# Side-chain swaps in a minibinder against a STAS/SEC14 protein

The target is a STAS/SEC14 domain-containing protein from Microscilla.

Target sequence: MVELEYKSDFLEVSYDSENSWIISKWTSSTQHLTVDQYRPEILALAKVFRDHHPFVGSLSLTQDFNFIVDPELQDWVTQQFNDYLPPKSAMVVAAEFISQLSIEQTVQNMETALKYFDNEPEAREWLLGKETKVSKS

Starting binder sequence: NKEEKEKIAEKIAQILLRAAIKELLEEIKDKDGDGNISDARYIARKLQLKYAKEAYERLKELGLDEELRKEFLNQFKNSWFASFSEILAEYKNR

Every structure and binding outcome here is a computed prediction, not a measurement.

## 1. Mutant R45A, N78D, F81N

What is the binding verdict on swapping R45A, N78D and F81N into the starting binder?

Prediction: Unfavorable, with far weaker binding expected. Binder R45, on helix 2, forms a salt bridge with target D75 and rests against target P71 and Q105. On binder helix 3, N78 has no lasting contact and F81 only grazes target E104 and Q108. The mutant cannot be placed reliably, but losing the arginine is the likeliest cause. The starting design stays.

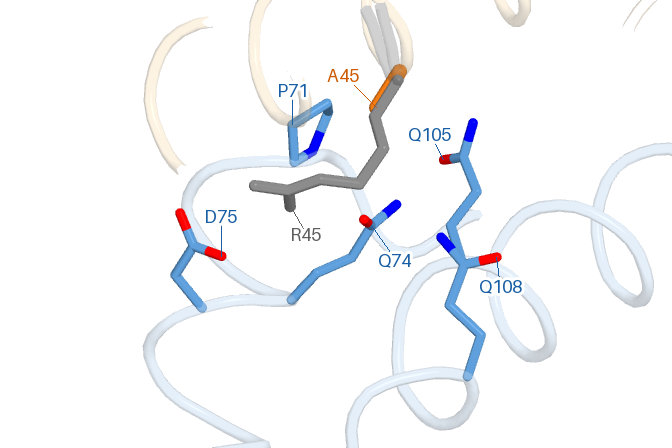
R45A overlaid on the earlier pose, with the old side chain gray, the new one orange, and target P71, Q74, D75, Q105 and Q108 blue. Here and below, any dashes link polar atoms that lie close in one sampled model; the text goes by what most predictions agree on, which may be fewer bonds.

## 2. Mutant D30A

Is the D30A mutant a stronger or weaker binder than the starting design?

Prediction: Stronger, as modelled. Position 30, on binder helix 1, makes no consistent target contact as either aspartate or alanine, so the contacts do not explain the gain. This mutant becomes the best design so far.

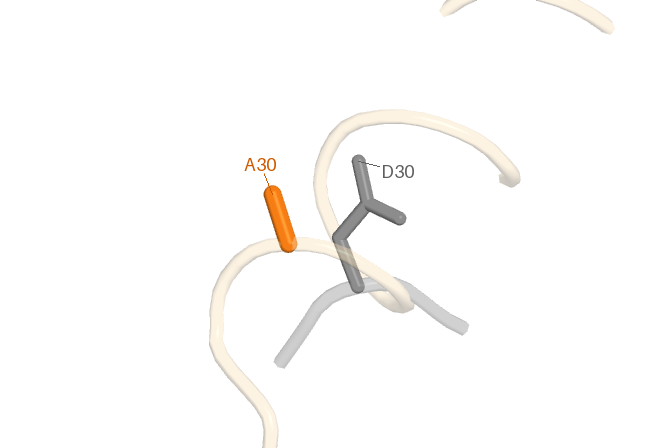
D30A, with no target residue near enough to show.

## 3. Mutant Q48L, Y56S, N74Q

Are Q48L, Y56S and N74Q worth making together?

Prediction: Probably, yes. A gain in binding is predicted. On binder helix 2, Q48L gives up a hydrogen bond to target Q105 but still lies against target L101, a good nonpolar partner for leucine. Binder S56 settles against target I98, which Y56 only brushed.

On binder helix 3, Q74 grazes target F97 as N74 did, and K70 gains a hydrogen bond to the backbone of target A95. No single swap can take the credit, and all three carry forward.

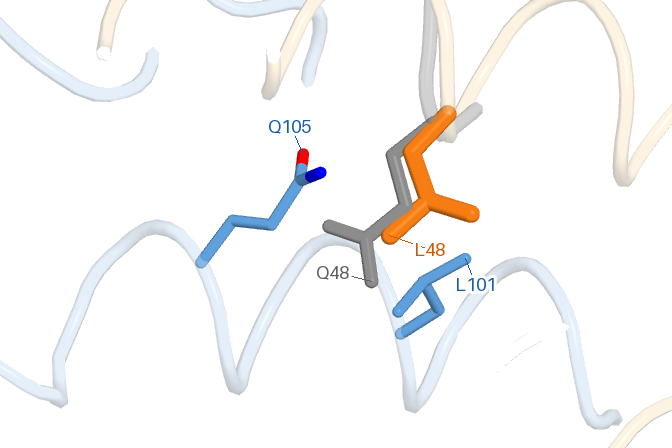
Q48L beside target L101 and Q105.

## 4. Mutant A13V, K53M, K92E

If the binder also carried A13V, K53M and K92E, would its binding get stronger?

Prediction: Yes, it is expected to strengthen. In the best design so far, K53 on helix 2 lies against target I68, whereas methionine reaches both I68 and I98. A flexible, uncharged chain plausibly suits these isoleucines better, though the swap is not tested alone. Binder positions 13 (helix 1) and 92 (helix 3) stay off the interface.

Elsewhere, binder R45 gains a hydrogen bond to the backbone of target P71, and binder Q74 and K77 gain packing against target F97. All three swaps are kept.

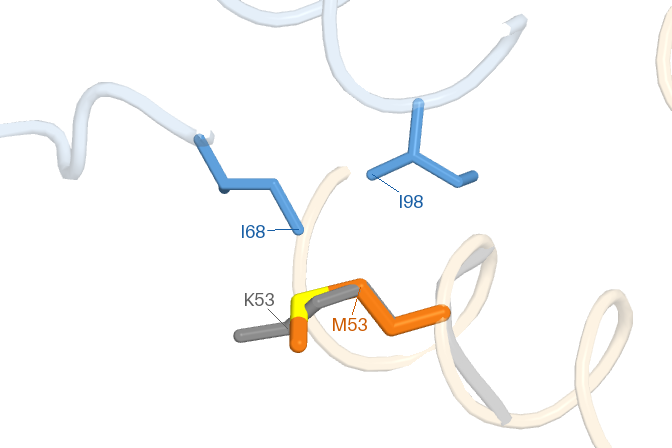
K53M beside target I68 and I98.

## 5. Mutant R18K, R45P, E66K

What is the binding verdict on R18K, R45P and E66K?

Prediction: Unfavorable, with modelled binding far below the best design so far. Proline at binder position 45 keeps the backbone hydrogen bond to target Q105 but loses the salt bridge to target D75 and the hydrogen bonds to target P71 and Q74. It may also strain helix 2. Binder Y42 leaves target P71 as binder K46 and L49 move against it.

R18K is off the interface, and E66K ends only a faint contact with target A95. None is kept.

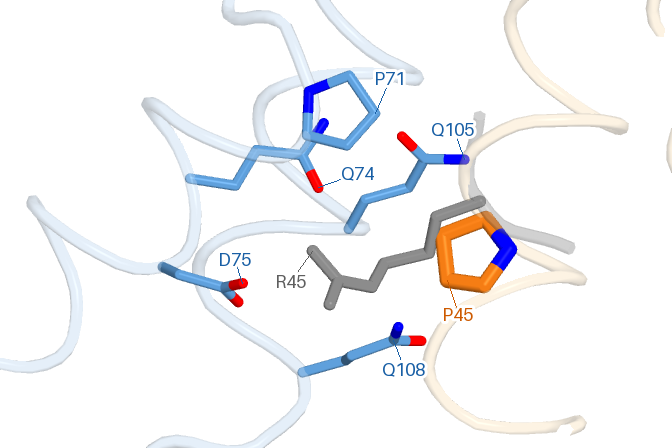
R45P with target P71, Q74, D75, Q105 and Q108.

## 6. Mutant Y42F, R45A, L48Q

Is the mutant with Y42F, R45A and L48Q stronger or weaker than the best design so far?

Prediction: Far weaker in computed binding, so it is dropped. Beforehand, binder Y42 touches target P71 and binder L48 touches target L101. The new contacts are unknown because no dependable pose emerges, but alanine cannot supply the side-chain bonds of binder R45, which suggests a cause.

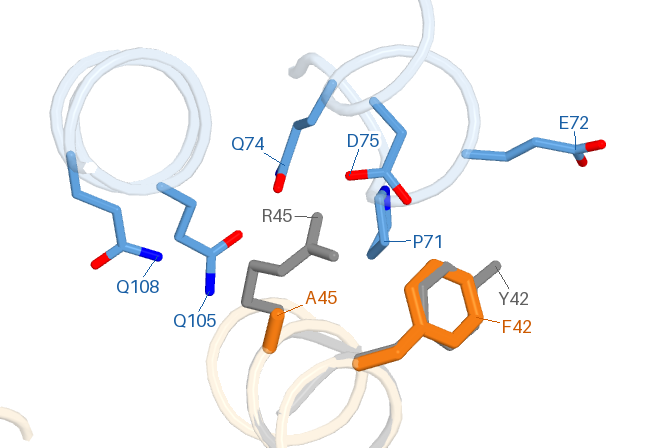
R45A and Y42F overlaid on the earlier pose, near target P71, E72, Q74, D75 and Q105.

## 7. Mutant Y42F, Y51H, F81D

Are Y42F, Y51H and F81D worth making?

Prediction: Not for binding, as no real change is expected. Binder F42 keeps the contact with target P71 and adds target E72. Binder positions 51 (helix 2) and 81 (helix 3) have no stable target contact before or after, which may be why they tolerate such different chemistry. The swaps are not adopted.

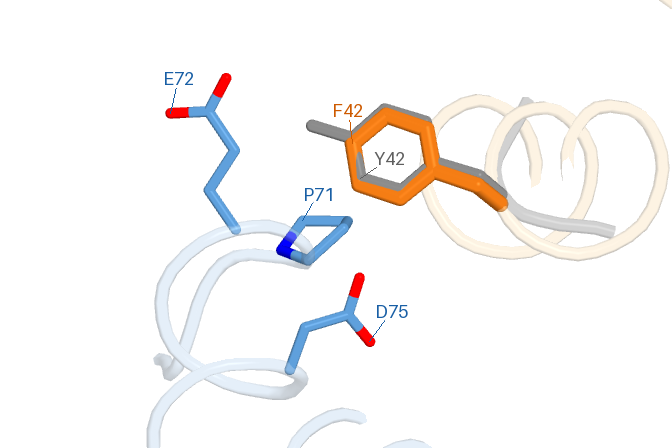
Y42F in the triple mutant, beside target P71, E72 and D75.

## 8. Mutant Y42F

If the binder carried only Y42F, would its binding get stronger?

Prediction: No, modelled binding stays about the same. Phenylalanine again rests on target P71 and E72. The ring appears sufficient for this helix 2 contact, with the hydroxyl adding little. Binder Y42 stays.

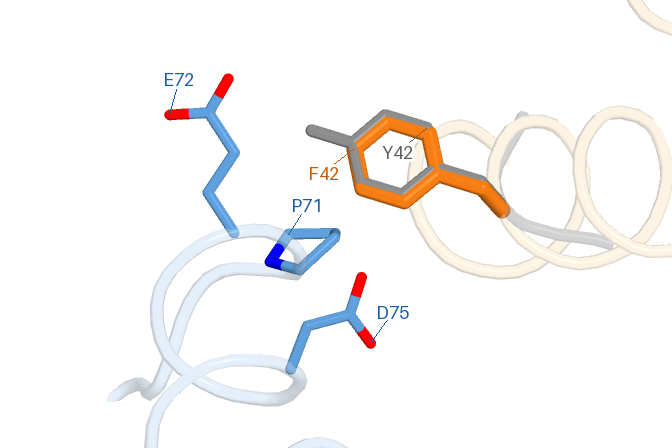
Y42F beside target P71, E72 and D75.

## 9. Mutant K70R

What is the binding verdict on K70R?

Prediction: Indifferent, with no real change computed. Arginine preserves the hydrogen bond from binder helix 3 to the backbone of target A95 and adds packing against target F97. Either long, positive donor seems to serve, and binder K70 remains.

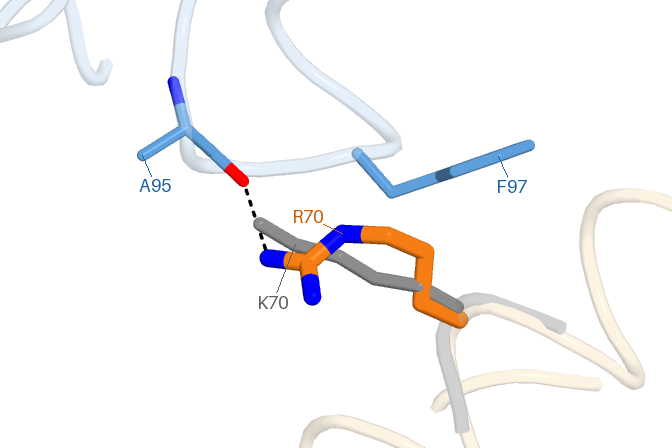
K70R beside target A95 and F97.

## 10. Mutant K29A, Y42F, M53Q

Do K29A, Y42F and M53Q make a stronger or weaker binder than the best design so far?

Prediction: A far weaker one is expected. The mutant has no trustworthy pose. Y42F is neutral alone and binder K29, on helix 1, is off the interface, so suspicion falls on M53Q. It puts a polar amide where methionine meets the nonpolar target I68 and I98. The swaps are discarded.

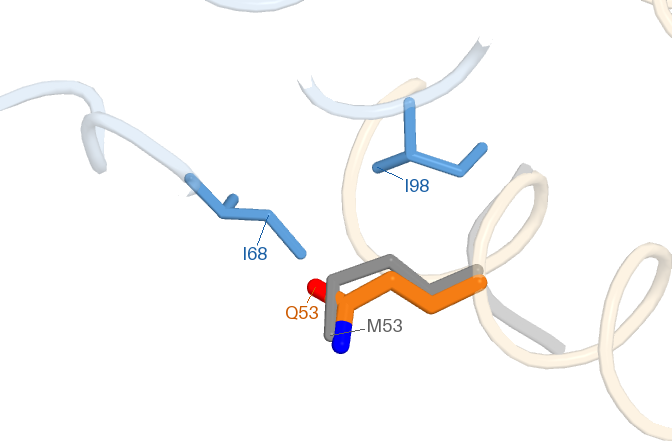
M53Q overlaid on the earlier pose, beside target I68 and I98.

## 11. Mutant R45S, L48V, L49F

Is it worth combining R45S, L48V and L49F?

Prediction: Probably not, since binding is predicted to fall sharply. Serine is too short to replace the bonds of binder R45, and valine has less reach toward target L101. Binder L49 nestles against target I68, L101 and S102, where a rigid ring might crowd. With no reliable pose, these remain possibilities. None carries forward.

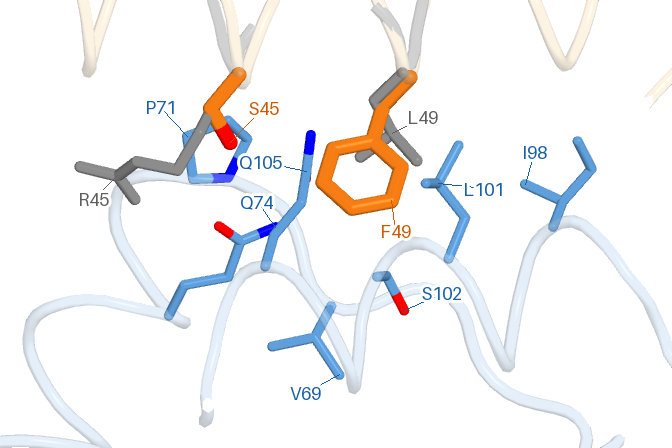
L49F and R45S overlaid on the earlier pose, near target V69, P71, Q74, I98, L101, S102 and Q105.

## 12. Mutant L59F

If the binder carried L59F, would it hold the target more tightly?

Prediction: No, computed binding is about level. Neither side chain at this helix 2 position engages the target consistently, so the larger ring apparently has nothing to add. Binder L59 stays.

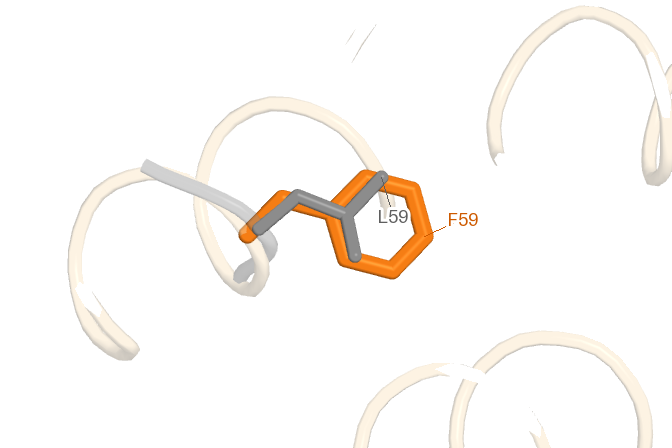
L59F, with no target residue close enough to draw.

## 13. Mutant R45S, S56D, L73M

What is the binding verdict on R45S, S56D and L73M?

Prediction: Unfavorable, with weaker binding expected. Binder S45 retains only the backbone hydrogen bond to target Q105. Binder D56 still touches target I98 but brings a negative charge near target E96, while M73 on binder helix 3 meets target F97 as leucine did. Lost arginine bonds and charge repulsion could both contribute. The mutant is set aside.

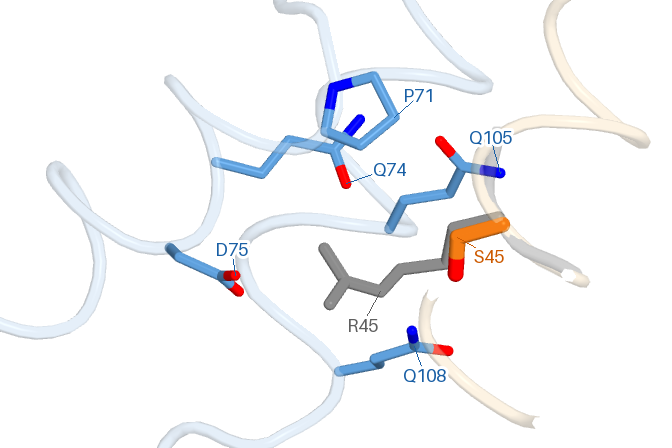
R45S with target P71, Q74, D75, Q105 and Q108.

## 14. Mutant R45Q

Is the R45Q mutant stronger or weaker than the best design so far?

Prediction: Weaker, as modelled. Glutamine keeps both the packing and the backbone hydrogen bond with target Q105. It loses the salt bridge to target D75 and the hydrogen bonds to target P71 and Q74. This lone swap is the clearest sign that arginine's charge and reach matter, and binder R45 stays.

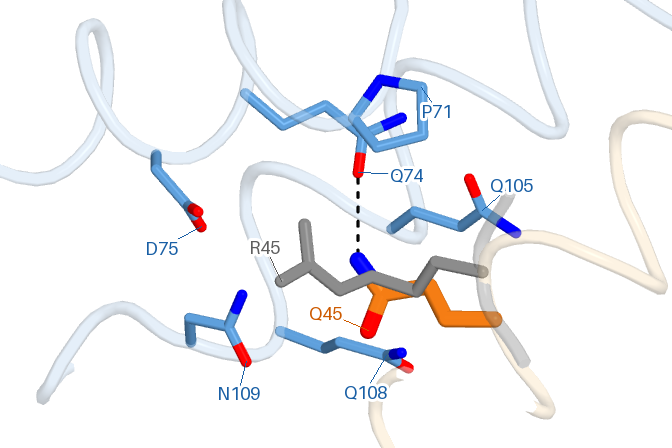
R45Q with target P71, Q74, D75, Q105, Q108 and N109.

## 15. Mutant A52N, S56T, Q74M

Would A52N, S56T and Q74M be worthwhile in the binder?

Prediction: Probably not, as a large drop in binding is predicted. Binder A52, on helix 2, skims target I98 and L101, a nonpolar spot that may not accommodate asparagine. Binder S56 and Q74 lie against target I98 and F97 respectively, so their swaps could also disturb the fit. The mutant's pose is too uncertain to tell, and it is dropped.

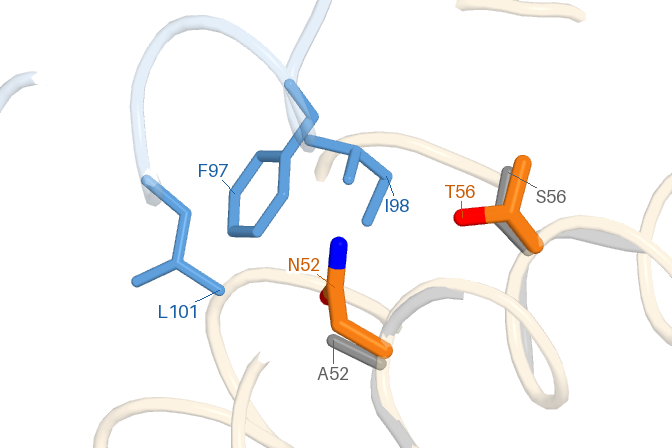
A52N and S56T overlaid on the earlier pose, beside target F97, I98 and L101.

## 16. Mutant W80F

If the binder carried W80F, would its binding get stronger?

Prediction: No, it is expected to stay about the same. Neither ring at this helix 3 position makes lasting contact with the target, which fits the neutral result. Binder W80 remains.

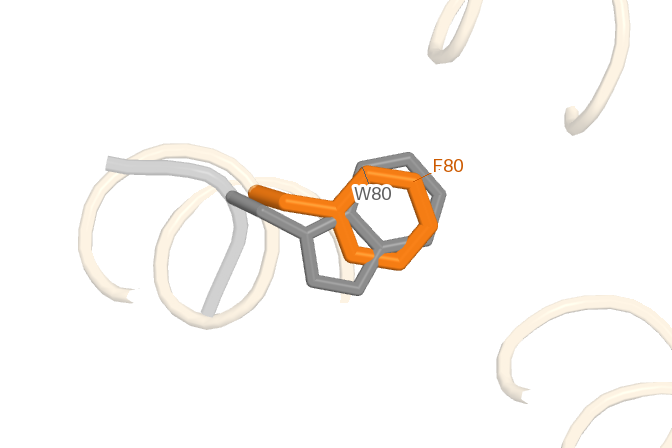
W80F, with no target residue within drawing range.

## 17. Mutant K29A

What is the binding verdict on K29A alone?

Prediction: Indifferent, with modelled binding essentially unchanged. Binder position 29 is off the interface either way, and the swap is not kept. Since K29A and Y42F are each neutral alone, M53Q is the likely cause of the loss in mutant 10, although a combined effect remains possible.

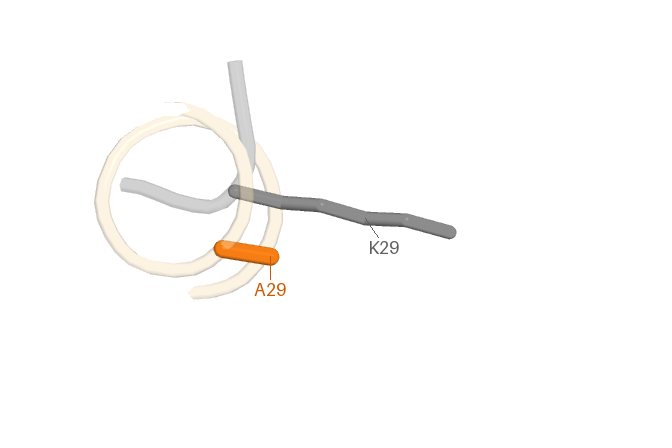
K29A, with no target residue near enough to appear.

## 18. Mutant E10Q, R45P, E71K

Is the mutant with E10Q, R45P and E71K stronger or weaker than the best design so far?

Prediction: Far weaker in computed binding. Binder P45 again keeps only the backbone hydrogen bond to target Q105, and binder Y42 loses target P71. Binder positions 10 (helix 1) and 71 (helix 3) have no regular target contact, which points to the proline, as in mutant 5. Nothing is kept.

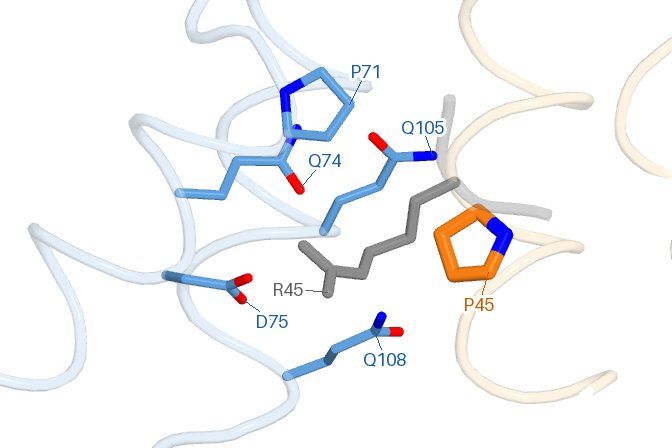
R45P near target P71, Q74, D75, Q105 and Q108.

## 19. Mutant A52L, S56I, K70L

Are A52L, S56I and K70L worth making?

Prediction: Probably not, because binding is predicted to fall steeply. Binder L52 presses against target F97 and I98, and binder I56 stays on I98. K70L trades the hydrogen bond to target A95 for contact with target F97.

Binder R45 and L49 gain packing on target P71, and L49 on target Q105. However, R45 loses its hydrogen bond to the P71 backbone, and binder Q74 leaves target F97. The added bulk may shift the binder, costing more than the new packing returns. The swaps are discarded.

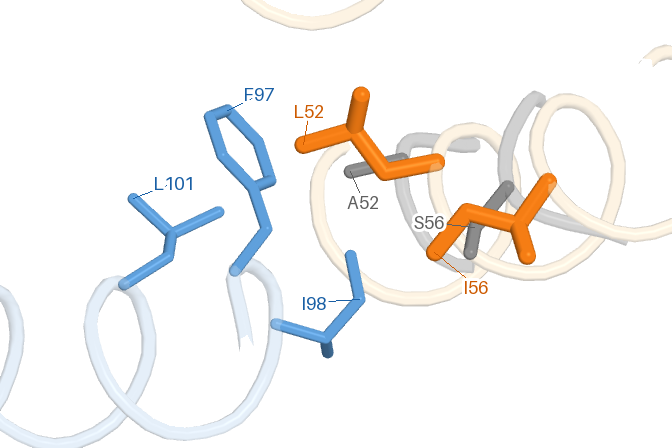
A52L and S56I beside target F97, I98 and L101.

## What the target wants from a binder

The best design overall is mutant 4, which carries A13V, D30A, Q48L, K53M, Y56S, N74Q and K92E. It is predicted to bind far better than the start, with a confidently modelled interface.

Final binder sequence: NKEEKEKIAEKIVQILLRAAIKELLEEIKAKDGDGNISDARYIARKLLLKYAMEASERLKELGLDEELRKEFLQQFKNSWFASFSEILAEYENR

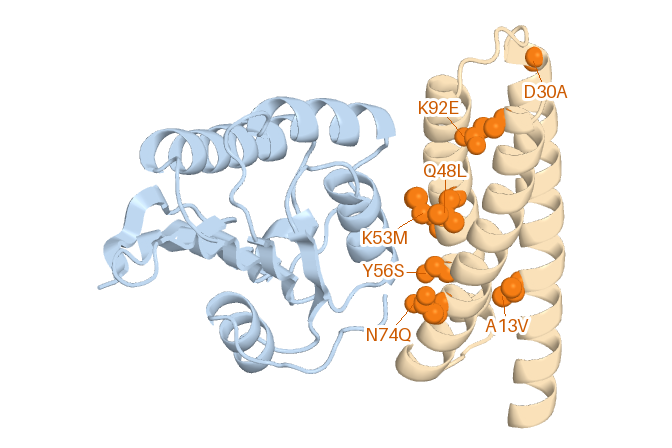
The final complex, with the target pale blue, the binder pale orange, and side chains that differ from the start as orange spheres.

The predictions favor arginine at binder position 45, where it pairs with target D75 and hydrogen-bonds to target Q74 and the P71 backbone. Every mutant that replaces it fares worse. Nearby, binder position 42 accepts either tyrosine or phenylalanine against target P71.

Further along helix 2, they favor nonpolar binder L48, L49 and M53 over the patch formed by target I68, I98 and L101, with small residues at binder positions 52 and 56. These preferences come from combined swaps and are less certain.

On helix 3, the favored design covers target F97 with L73, Q74 and K77, and that lysine also forms a salt bridge with target E104. Lysine or arginine at binder position 70 reaches the backbone of target A95.

The predictions argue most clearly against replacing binder R45. More tentatively, they disfavor a polar side chain at binder position 53, extra bulk at 49, 52 or 56, a negative charge near target E96, and nonpolar contact gained at the cost of hydrogen bonds to the target's backbone.